# Side-chain substitutions in a minibinder against a YCII-related protein

The target was a YCII-related domain-containing protein, and the sequence used may represent one domain of it. The site was a mostly helical surface, where two valines lay among acidic side chains and lysines.

Target sequence: MFLVILRYQKSMEEVEKYLDDHVVFLEKYYSLNKFICSGRQNPRTGGIILSCGKDKEEINSIIKEDPFYKKDIAKYEIIEFIPTKYKDGFEEFI

Starting minibinder, 90 residues: GARAKFEKLLRGVRIAIKEYPGSERRSALVELAKLIQDIIDAGDSPEREAQFAARRYAELFRRFLRFVVEKEGVTPEGEEAARLAEEVLQ

Folding the sequences together gives this model.
């Protein structure tokens, strides 16, 4: 399972300009069952995506489709972890 | 039902793609059209989830269309696309 951390590299004006384009990208990968949840960090220095993609290579390929990647709006950190403990109902994502 | 909403919304998105070929938002509109077409072709989403998705995509399209119209101007086709989005949101 993957935690994808986005760190904004440009002004919030640039981020907001392409936010809706980023949302279309997110909707695509929610519909393909690759993303579990996503949101903005607090404080709003970036975003976080929780993904159940197959491997880091797939996650990297997905990231390259993000308008935030294409426009250098964000840098991406990918952390793979193995869920060993979780609430009932979460197992559908593992 | 939600299928009819997606078909209406897809018609609106395709009008906007054709009317505004030079827009910097064109690629996002094309991806949105693909998402809507895939949902229509699959036809297996639970009705409540499909209704929420139709609203989200209509709101998203309305915001894209506002951006495009502000930069490129209002046309009868752009107004028709906007009307279709509003009908989905009713």
């Amino acid at each position: 399972m993957f935690l994808v951390i986005l760190r904004y590299q440009k002004s919030m004006e640039e981020v907001e300009k392409y936010l809706d384009d980023h949302v279309v990208f997110l909707e695509k990968y929610y519909s393909l069952n690759k993303f579990i949840c996503s949101g903005r960090q607090n404080p709003r220095t970036g975003g976080i995506i929780l993904s159940c993609g197959k491997d880091k290579e797939e996650i990297n390929s997905i990231i390259k489709e993000d308008p935030f990647y294409k426009k250098d709006i964000a840098k991406y950190e990918i952390i793979e972890f193995i869920p060993t403990k979780y609430k009932d109902g979460f197992e559908e994502f593992i | 039902g939600a299928r009819a909403k997606f078909e209406k919304l897809l018609r609106g998105v395709r009008i906007a793609i054709k009317e505004y070929p030079g827009s910097e938002r064109r690629s996002a509109l094309v991806e949105l059209a693909k998402l809507i077409q895939d949902i229509i072709d699959a036809g297996d989403s639970p009705e409540r989830e499909a209704q929420f998705a139709a609203r989200r995509y209509a709101e998203l399209f309305r915001r894209f269309l506002r951006f495009v119209v502000e930069k490129e101007g209002v046309t009868p086709e752009g107004e028709e696309a906007a009307r279709l989005a509003e009908e989905v949101l009713q």

All structures were computed, and every statement about binding is a prediction from a modelled interface rather than a measurement.

The binder initially faced the target with its second and third helices. Its Arg25, Arg56 and Arg63 formed salt bridges with target Asp21, Glu27 and Asp20, respectively, while its Leu35, Tyr57, Leu60 and Phe64 supplied packing. Each variant was built from the current lead, the best design up to that point, and compared with it. All substitutions were in the binder.

## 1. Arg25→Lys and Leu32→Ser

The variant carrying Arg25→Lys and Leu32→Ser ranked lower than the starting design. Both positions lay in helix 2. Arg25 had paired with target Asp21 and hydrogen-bonded to the backbone of target Lys17, while Leu32 had grazed target Val24. Lysine keeps the charge but offers fewer hydrogen-bonding arrangements than arginine. No reliable pose emerged, and neither substitution could be singled out.

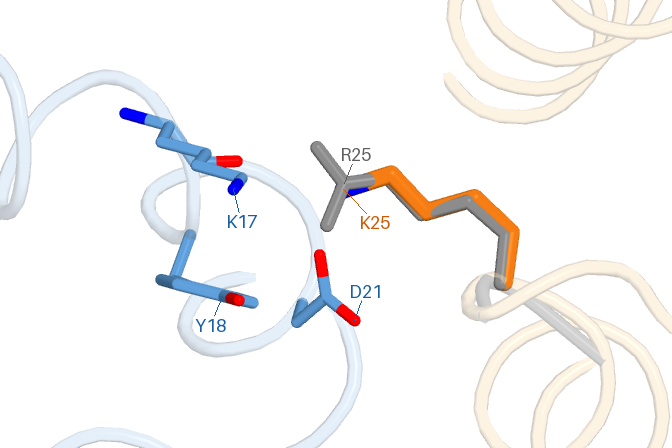
Arg25→Lys is laid onto the earlier pose, with the old side chain gray, the new one orange, and target Lys17, Tyr18 and Asp21 blue. Here and below, any dashes link polar atoms that lie close in one sampled model; some don't hold up in repeat predictions, and the text doesn't count them.

## 2. Leu35→Phe, Arg56→Asn and Leu60→Asn

Together, Leu35→Phe, Arg56→Asn and Leu60→Asn had a negative predicted effect. Leu35 had rested against target Glu27 and Lys28, Arg56 had paired with that glutamate, and Leu60 had covered target Asp20, Val23 and Val24. Short, neutral asparagines may have sacrificed both charge pairing and nonpolar packing, although the variant's placement was uncertain.

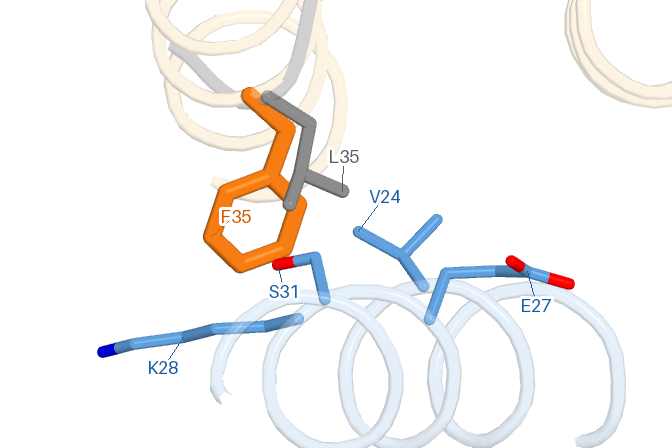
Leu35→Phe is overlaid on the earlier pose beside target Val24, Glu27, Lys28 and Ser31.

## 3. Leu35→Asn, Leu60→Asn and Phe64→Asp

Combining Leu35→Asn, Leu60→Asn and Phe64→Asp left the ranking about unchanged, and the starting design remained the current lead. The binder adopted a different pose, in which Asn35 hydrogen-bonded to target Lys28 and Asn60 to target Asp21. Asp64 found no steady partner, whereas Phe64 had covered target Asp20, Asp21 and Val24. New polar contacts may have offset lost packing, so a similar rank can conceal a different interface.

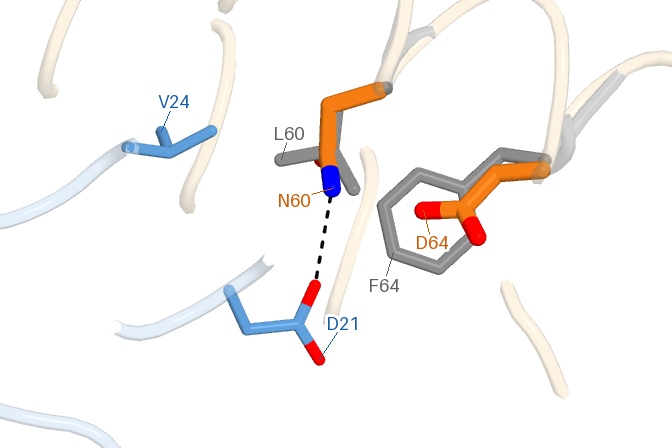
Leu60→Asn and Phe64→Asp appear near target Asp21 and Val24, with the old binder laid onto the new pose.

## 4. Arg25→Trp

With Arg25→Trp alone, the binder was predicted to bind more weakly. Its pose was unresolved, but a neutral indole ring cannot reproduce arginine's salt bridge to target Asp21. This suggested that a flexible, positive side chain suited the acidic patch better than a bulky aromatic one.

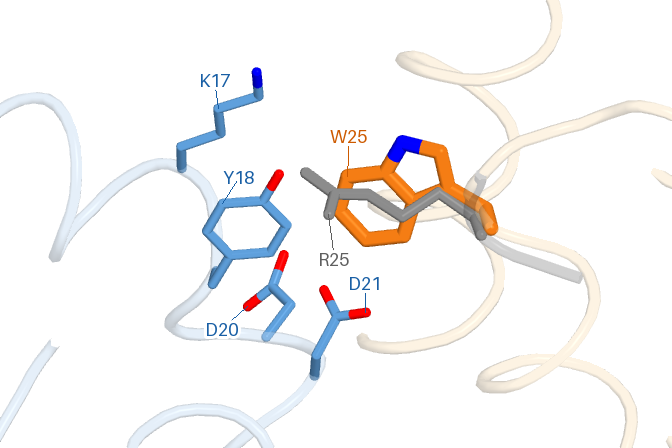
Arg25→Trp is superimposed on the earlier pose near target Lys17, Tyr18, Asp20 and Asp21.

## 5. Glu24→Tyr, Arg25→Tyr and Leu32→Met

The predicted effect of Glu24→Tyr, Arg25→Tyr and Leu32→Met was negative. Binder Glu24, in a loop, had only brushed target Lys17 and Tyr18, and Leu32 had made similarly slight contact with target Val24. Arg25 had the most interactions to lose, but there was no dependable pose, and its share of the decline was unknown.

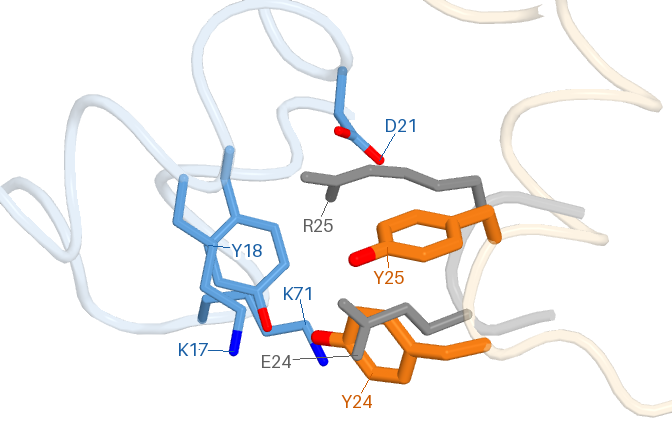
Arg25→Tyr and Glu24→Tyr are placed on the earlier pose with target Lys17, Tyr18, Asp21 and Lys71.

## 6. Tyr57→Leu

Tyr57→Leu, in helix 3, ranked about level with the current lead and was not kept. Leucine preserved the packing against target Glu27 but lost tyrosine's hydrogen bond to it. As the pose shifted, binder Arg25 switched from target Asp21 to Asp20, and binder Ser27 hydrogen-bonded to Asp21. The lost bond may have mattered little, or the rearrangement may have compensated.

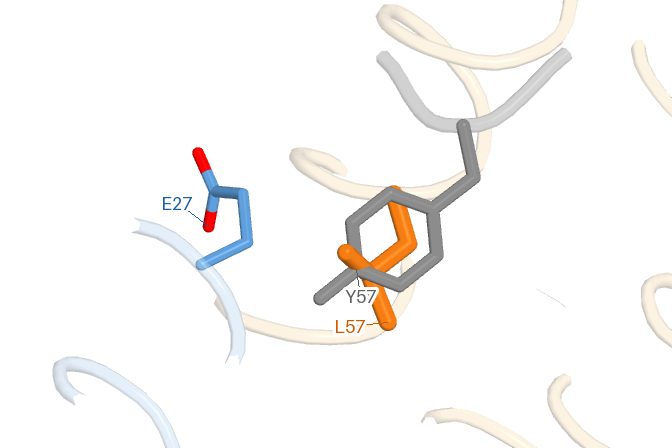
Tyr57→Leu is shown beside target Glu27.

## 7. Arg25→Tyr and Leu35→Asn

Pairing Arg25→Tyr with Leu35→Asn gave a variant predicted to bind more weakly. It lacked both the positive charge facing target Asp21 and the leucine lying against target Glu27 and Lys28, and it could not be placed reliably. Asn35 had been tolerated in variant 3, albeit in another pose, making the loss of arginine the likelier cause.

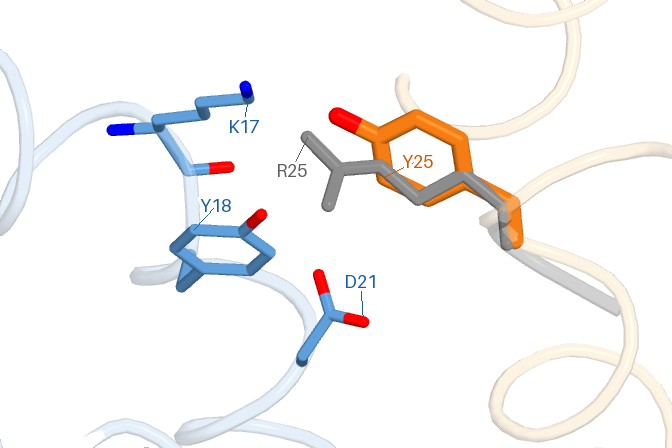
Arg25→Tyr is laid onto the earlier pose near target Lys17, Tyr18 and Asp21.

## 8. Phe64→Ile and Phe67→Lys

With Phe64→Ile and Phe67→Lys, both in helix 3, the binder was predicted to bind far more tightly and became the current lead. Phe67 had made no steady target contact, whereas Lys67 formed a salt bridge with target Asp20. Ile64 packed against that aspartate alone, giving up phenylalanine's contacts with target Asp21 and Val24.

Elsewhere, binder Arg25 moved its salt bridge from Asp21 to Asp20, and binder Leu60 lost touch with Asp20. Binder Ser27 and the backbone of Ala28 gained hydrogen bonds to Asp21. The two carboxylates probably favored these polar partners over an aromatic ring, though the credit belonged to the substitutions jointly.

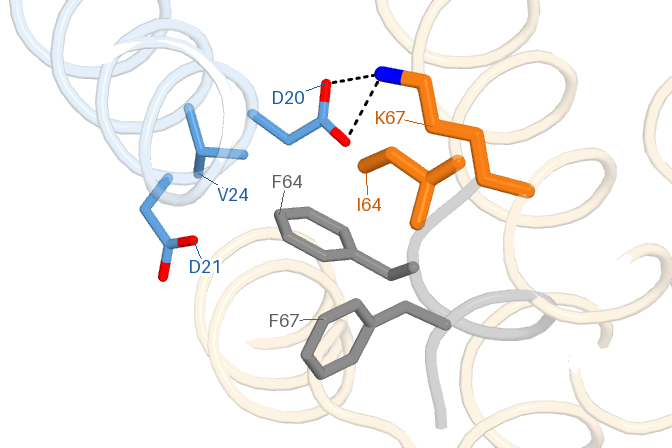
Phe64→Ile and Phe67→Lys are shown with target Asp20, Asp21 and Val24.

## 9. Glu24→Gln, Leu32→Trp and Tyr57→Lys

The combination of Glu24→Gln, Leu32→Trp and Tyr57→Lys ranked far below the new lead. In that lead, binder Glu24 skimmed target Lys17, Leu32 sat against target Val24, and Tyr57 lay along target Glu27. Tryptophan may have crowded the valine, but the modelled complex was too uncertain to show this.

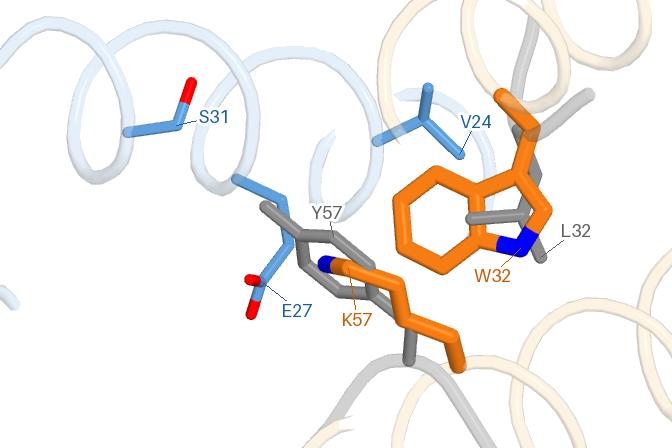
Tyr57→Lys and Leu32→Trp appear with target Val24, Glu27 and Ser31.

## 10. Arg25→Glu and Leu35→Ala

Arg25→Glu with Leu35→Ala had a strongly negative predicted effect. Glu25 made no steady contact in place of the salt bridge to target Asp20, and Ala35 reached target Lys28 but no longer Glu27. Charge repulsion and thinner packing were plausible causes. New contacts from binder Glu31 to target Val24 and Pro67, and from binder Asp38 to target Lys28, did not make up the difference.

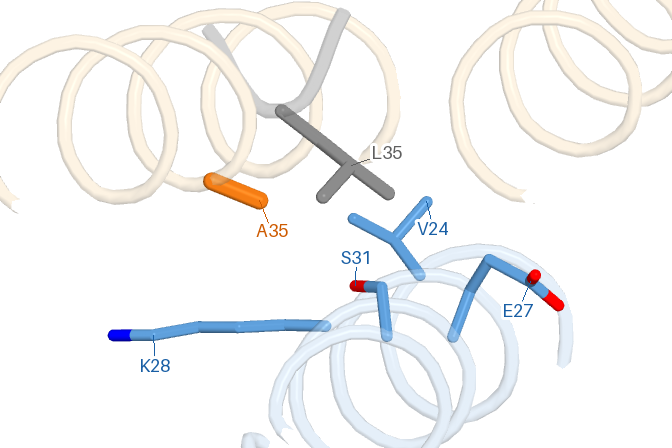
Leu35→Ala is shown among target Val24, Glu27, Lys28 and Ser31.

## 11. Glu31→Phe and Leu60→Trp

Much weaker binding was predicted for Glu31→Phe with Leu60→Trp. Binder Glu31 had only just reached target Val24, while Leu60 had covered target Val23 and Val24. No trustworthy pose was obtained. Aromatic rings can suit nonpolar surfaces, but one or both may have been too large here.

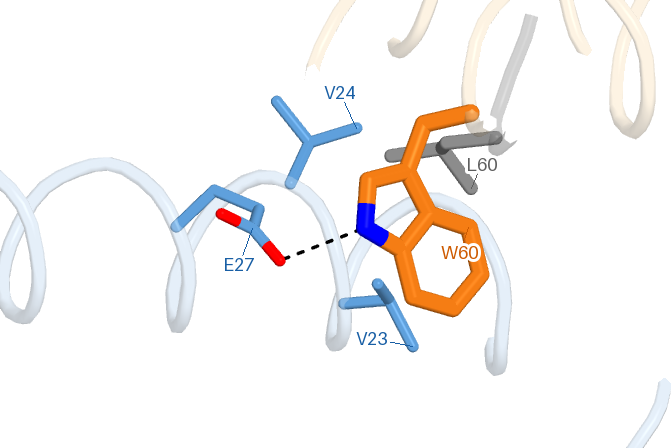
Leu60→Trp is drawn beside target Val23, Val24 and Glu27.

## 12. Ser27→Thr and Leu32→Ile

The variant with Ser27→Thr and Leu32→Ile ranked far lower. Ile32 still touched target Val24, now joined by binder Glu31, but Thr27 lost serine's hydrogen bond to target Asp21. Binder Ala28 also lost its packing and backbone hydrogen bond to that aspartate. Both new side chains branch close to the backbone, which may have disturbed the close approach of helix 2 despite their similarity to the originals.

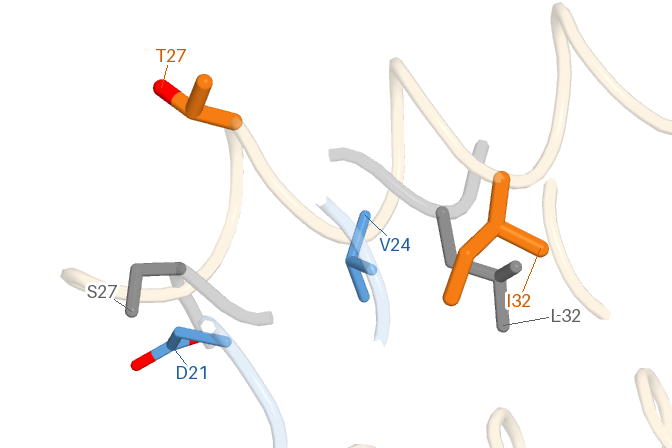
Leu32→Ile and Ser27→Thr are shown with target Asp21 and Val24.

## 13. Arg25→Tyr and Arg56→Tyr

Arg25→Tyr and Arg56→Tyr together were predicted to weaken binding greatly. The arginines had formed salt bridges with target Asp20 and Glu27, respectively, about two helical turns apart. Neutral tyrosines could replace neither charge pair, a likely explanation even though the variant's pose remained in doubt.

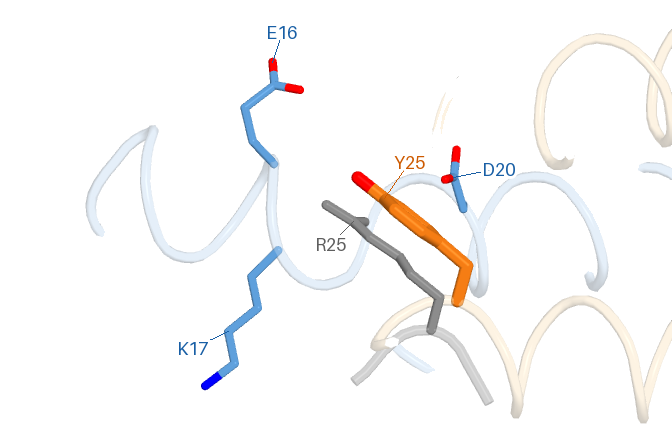
Arg25→Tyr appears near target Glu16, Lys17 and Asp20.

## 14. Ala28→His

On its own, Ala28→His ranked far below the current lead. This helix 2 alanine had nestled against target Asp20 and Asp21, with its backbone hydrogen-bonded to the latter. The variant gave no convincing pose, but histidine probably needed more room than such a close approach allowed.

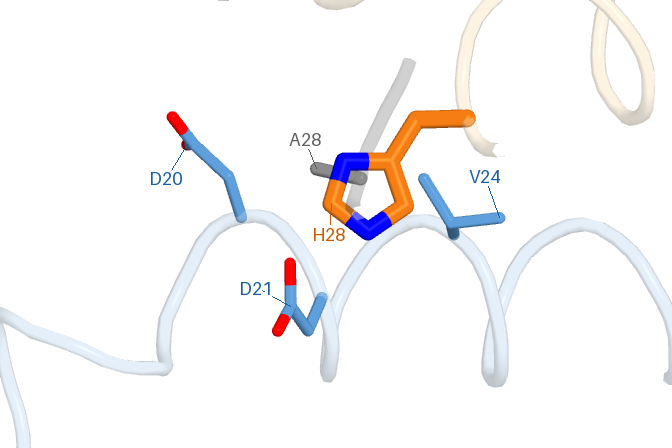
Ala28→His is shown against target Asp20, Asp21 and Val24.

## 15. Glu31→Ser

Glu31→Ser, in helix 2, had a positive predicted effect and joined Ile64 and Lys67 in the current lead. Where glutamate had grazed target Val24, serine packed against it. Binder Tyr57 also gained a hydrogen bond to the target's own Ser31. A smaller side chain may have eased the fit, and removing a negative charge near an acidic surface may have helped too.

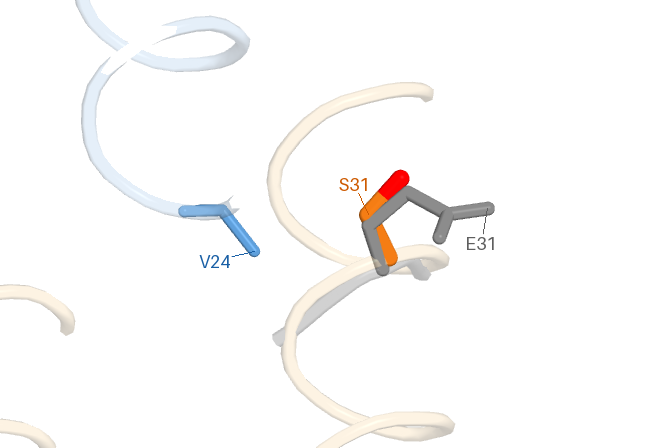
Glu31→Ser is drawn next to target Val24.

## 16. Ala28→Asn and Ser31→Ile

With Ala28→Asn and Ser31→Ile, the binder was predicted to bind more weakly. Asn28 hydrogen-bonded to target Asp21 but lacked alanine's packing, while Ile31 reached target Lys28 as well as Val24. The pose shifted, and binder Glu24 gained a salt bridge to target Lys71. However, binder Arg25 lost its bridge to target Asp20, Ser27 its bond to Asp21, and Leu32 its contact with Val24. The added bulk apparently displaced more useful interactions than it created.

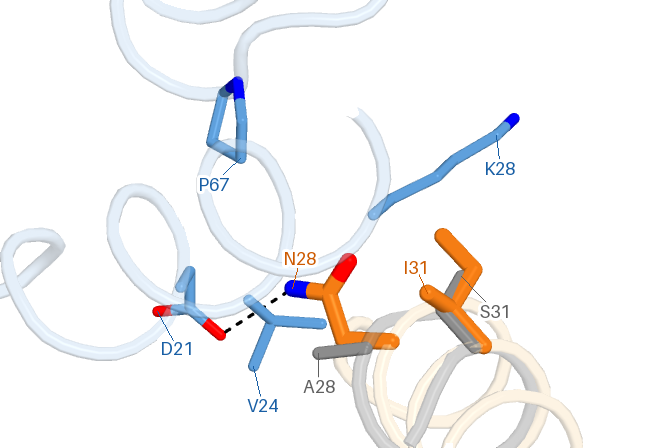
Ala28→Asn and Ser31→Ile appear with target Asp21, Val24, Lys28 and Pro67, with the old binder laid onto the new pose.

## 17. Leu60→Gln

The predicted effect of Leu60→Gln was large and negative. Leucine had spanned target Val23 and Val24, whereas glutamine touched only Val23. In this pose, a polar amide was probably a poor cover for the valines. Variant 3 had tolerated asparagine here, but with other substitutions and a different pose.

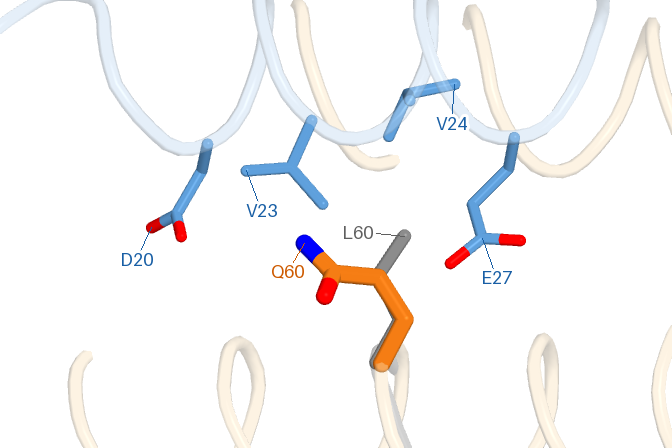
Leu60→Gln is shown near target Asp20, Val23, Val24 and Glu27.

## 18. Ile39→Met, Ser45→Met and Ala53→His

The variant combining Ile39→Met, Ser45→Met and Ala53→His ranked higher and became the current lead. Ile39 in helix 2 and Ala53 in helix 3 had scarcely reached target Ser31, and loop residue Ser45 had lacked a steady contact. All three replacements packed against that target serine. His53 also hydrogen-bonded to it and touched target Tyr30, while binder Glu49 gained a hydrogen bond to target Asn33. Longer side chains seemed to help by extending the interface, though their individual contributions were not separated.

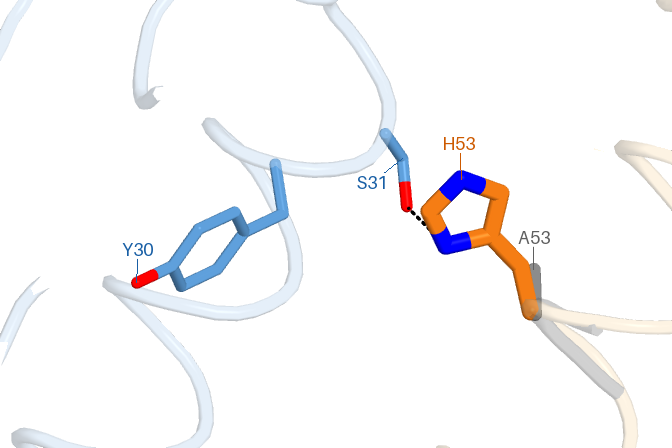
Ala53→His is shown with target Tyr30 and Ser31.

## 19. Ala28→Met and Met39→Ser

Ala28→Met with Met39→Ser was predicted to bind far more weakly, so the current lead stood. Methionine added bulk where alanine had fitted against target Asp20 and Asp21, and serine shortened a side chain that had reached target Ser31. Crowding at position 28 would agree with variant 14, but no reliable pose was available, and either substitution could have contributed.

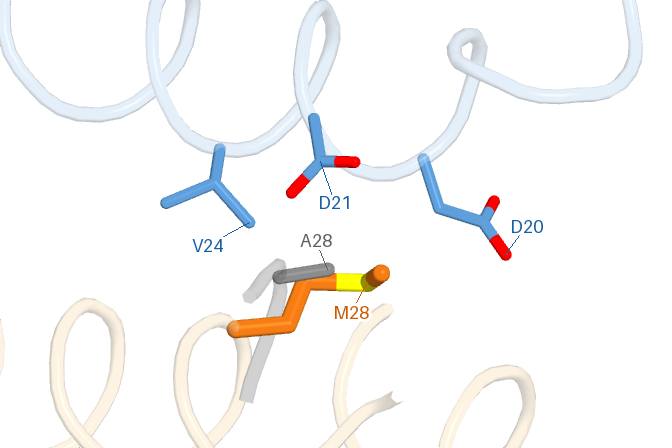
Ala28→Met appears beside target Asp20, Asp21 and Val24.

## The final design and what the target favors

Variant 18 was the best overall and ranked far higher than the start. It carried Glu31→Ser, Ile39→Met, Ser45→Met, Ala53→His, Phe64→Ile and Phe67→Lys.

Final sequence: GARAKFEKLLRGVRIAIKEYPGSERRSALVSLAKLIQDMIDAGDMPEREAQFHARRYAELFRRILRKVVEKEGVTPEGEEAARLAEEVLQ

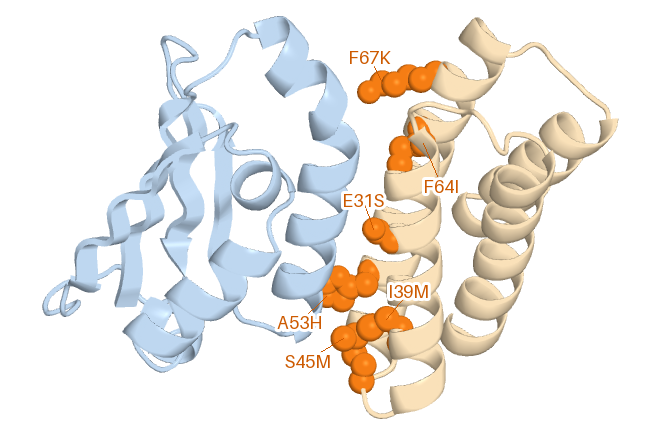
The final complex is shown with the target pale blue, the binder pale orange, and side chains that differ from the start as orange spheres.

The predictions favored positive partners for the target's acids: binder Arg25 and Lys67 for Asp20, with Ile64 packed alongside, and binder Arg56 for Glu27. They also favored small residues where helix 2 approached closely, with binder Ser27 and the Ala28 backbone bonding to target Asp21, and binder Ser31 against target Val24.

In the middle of the site, the preferred designs kept binder Leu32 and Leu60 over the target's valines, and Leu35 and Tyr57 along target Glu27. At the edge, binder Met39, Met45 and His53 were favored as a group around target Ser31.

The predictions argued most directly against replacing Arg25, enlarging Ala28 or making Leu60 polar in this pose. Variants with bulky aromatics at binder positions 31, 32 or 60, or with added branching near the backbone at 27 and 32, also ranked lower, although those substitutions were tested only in combinations.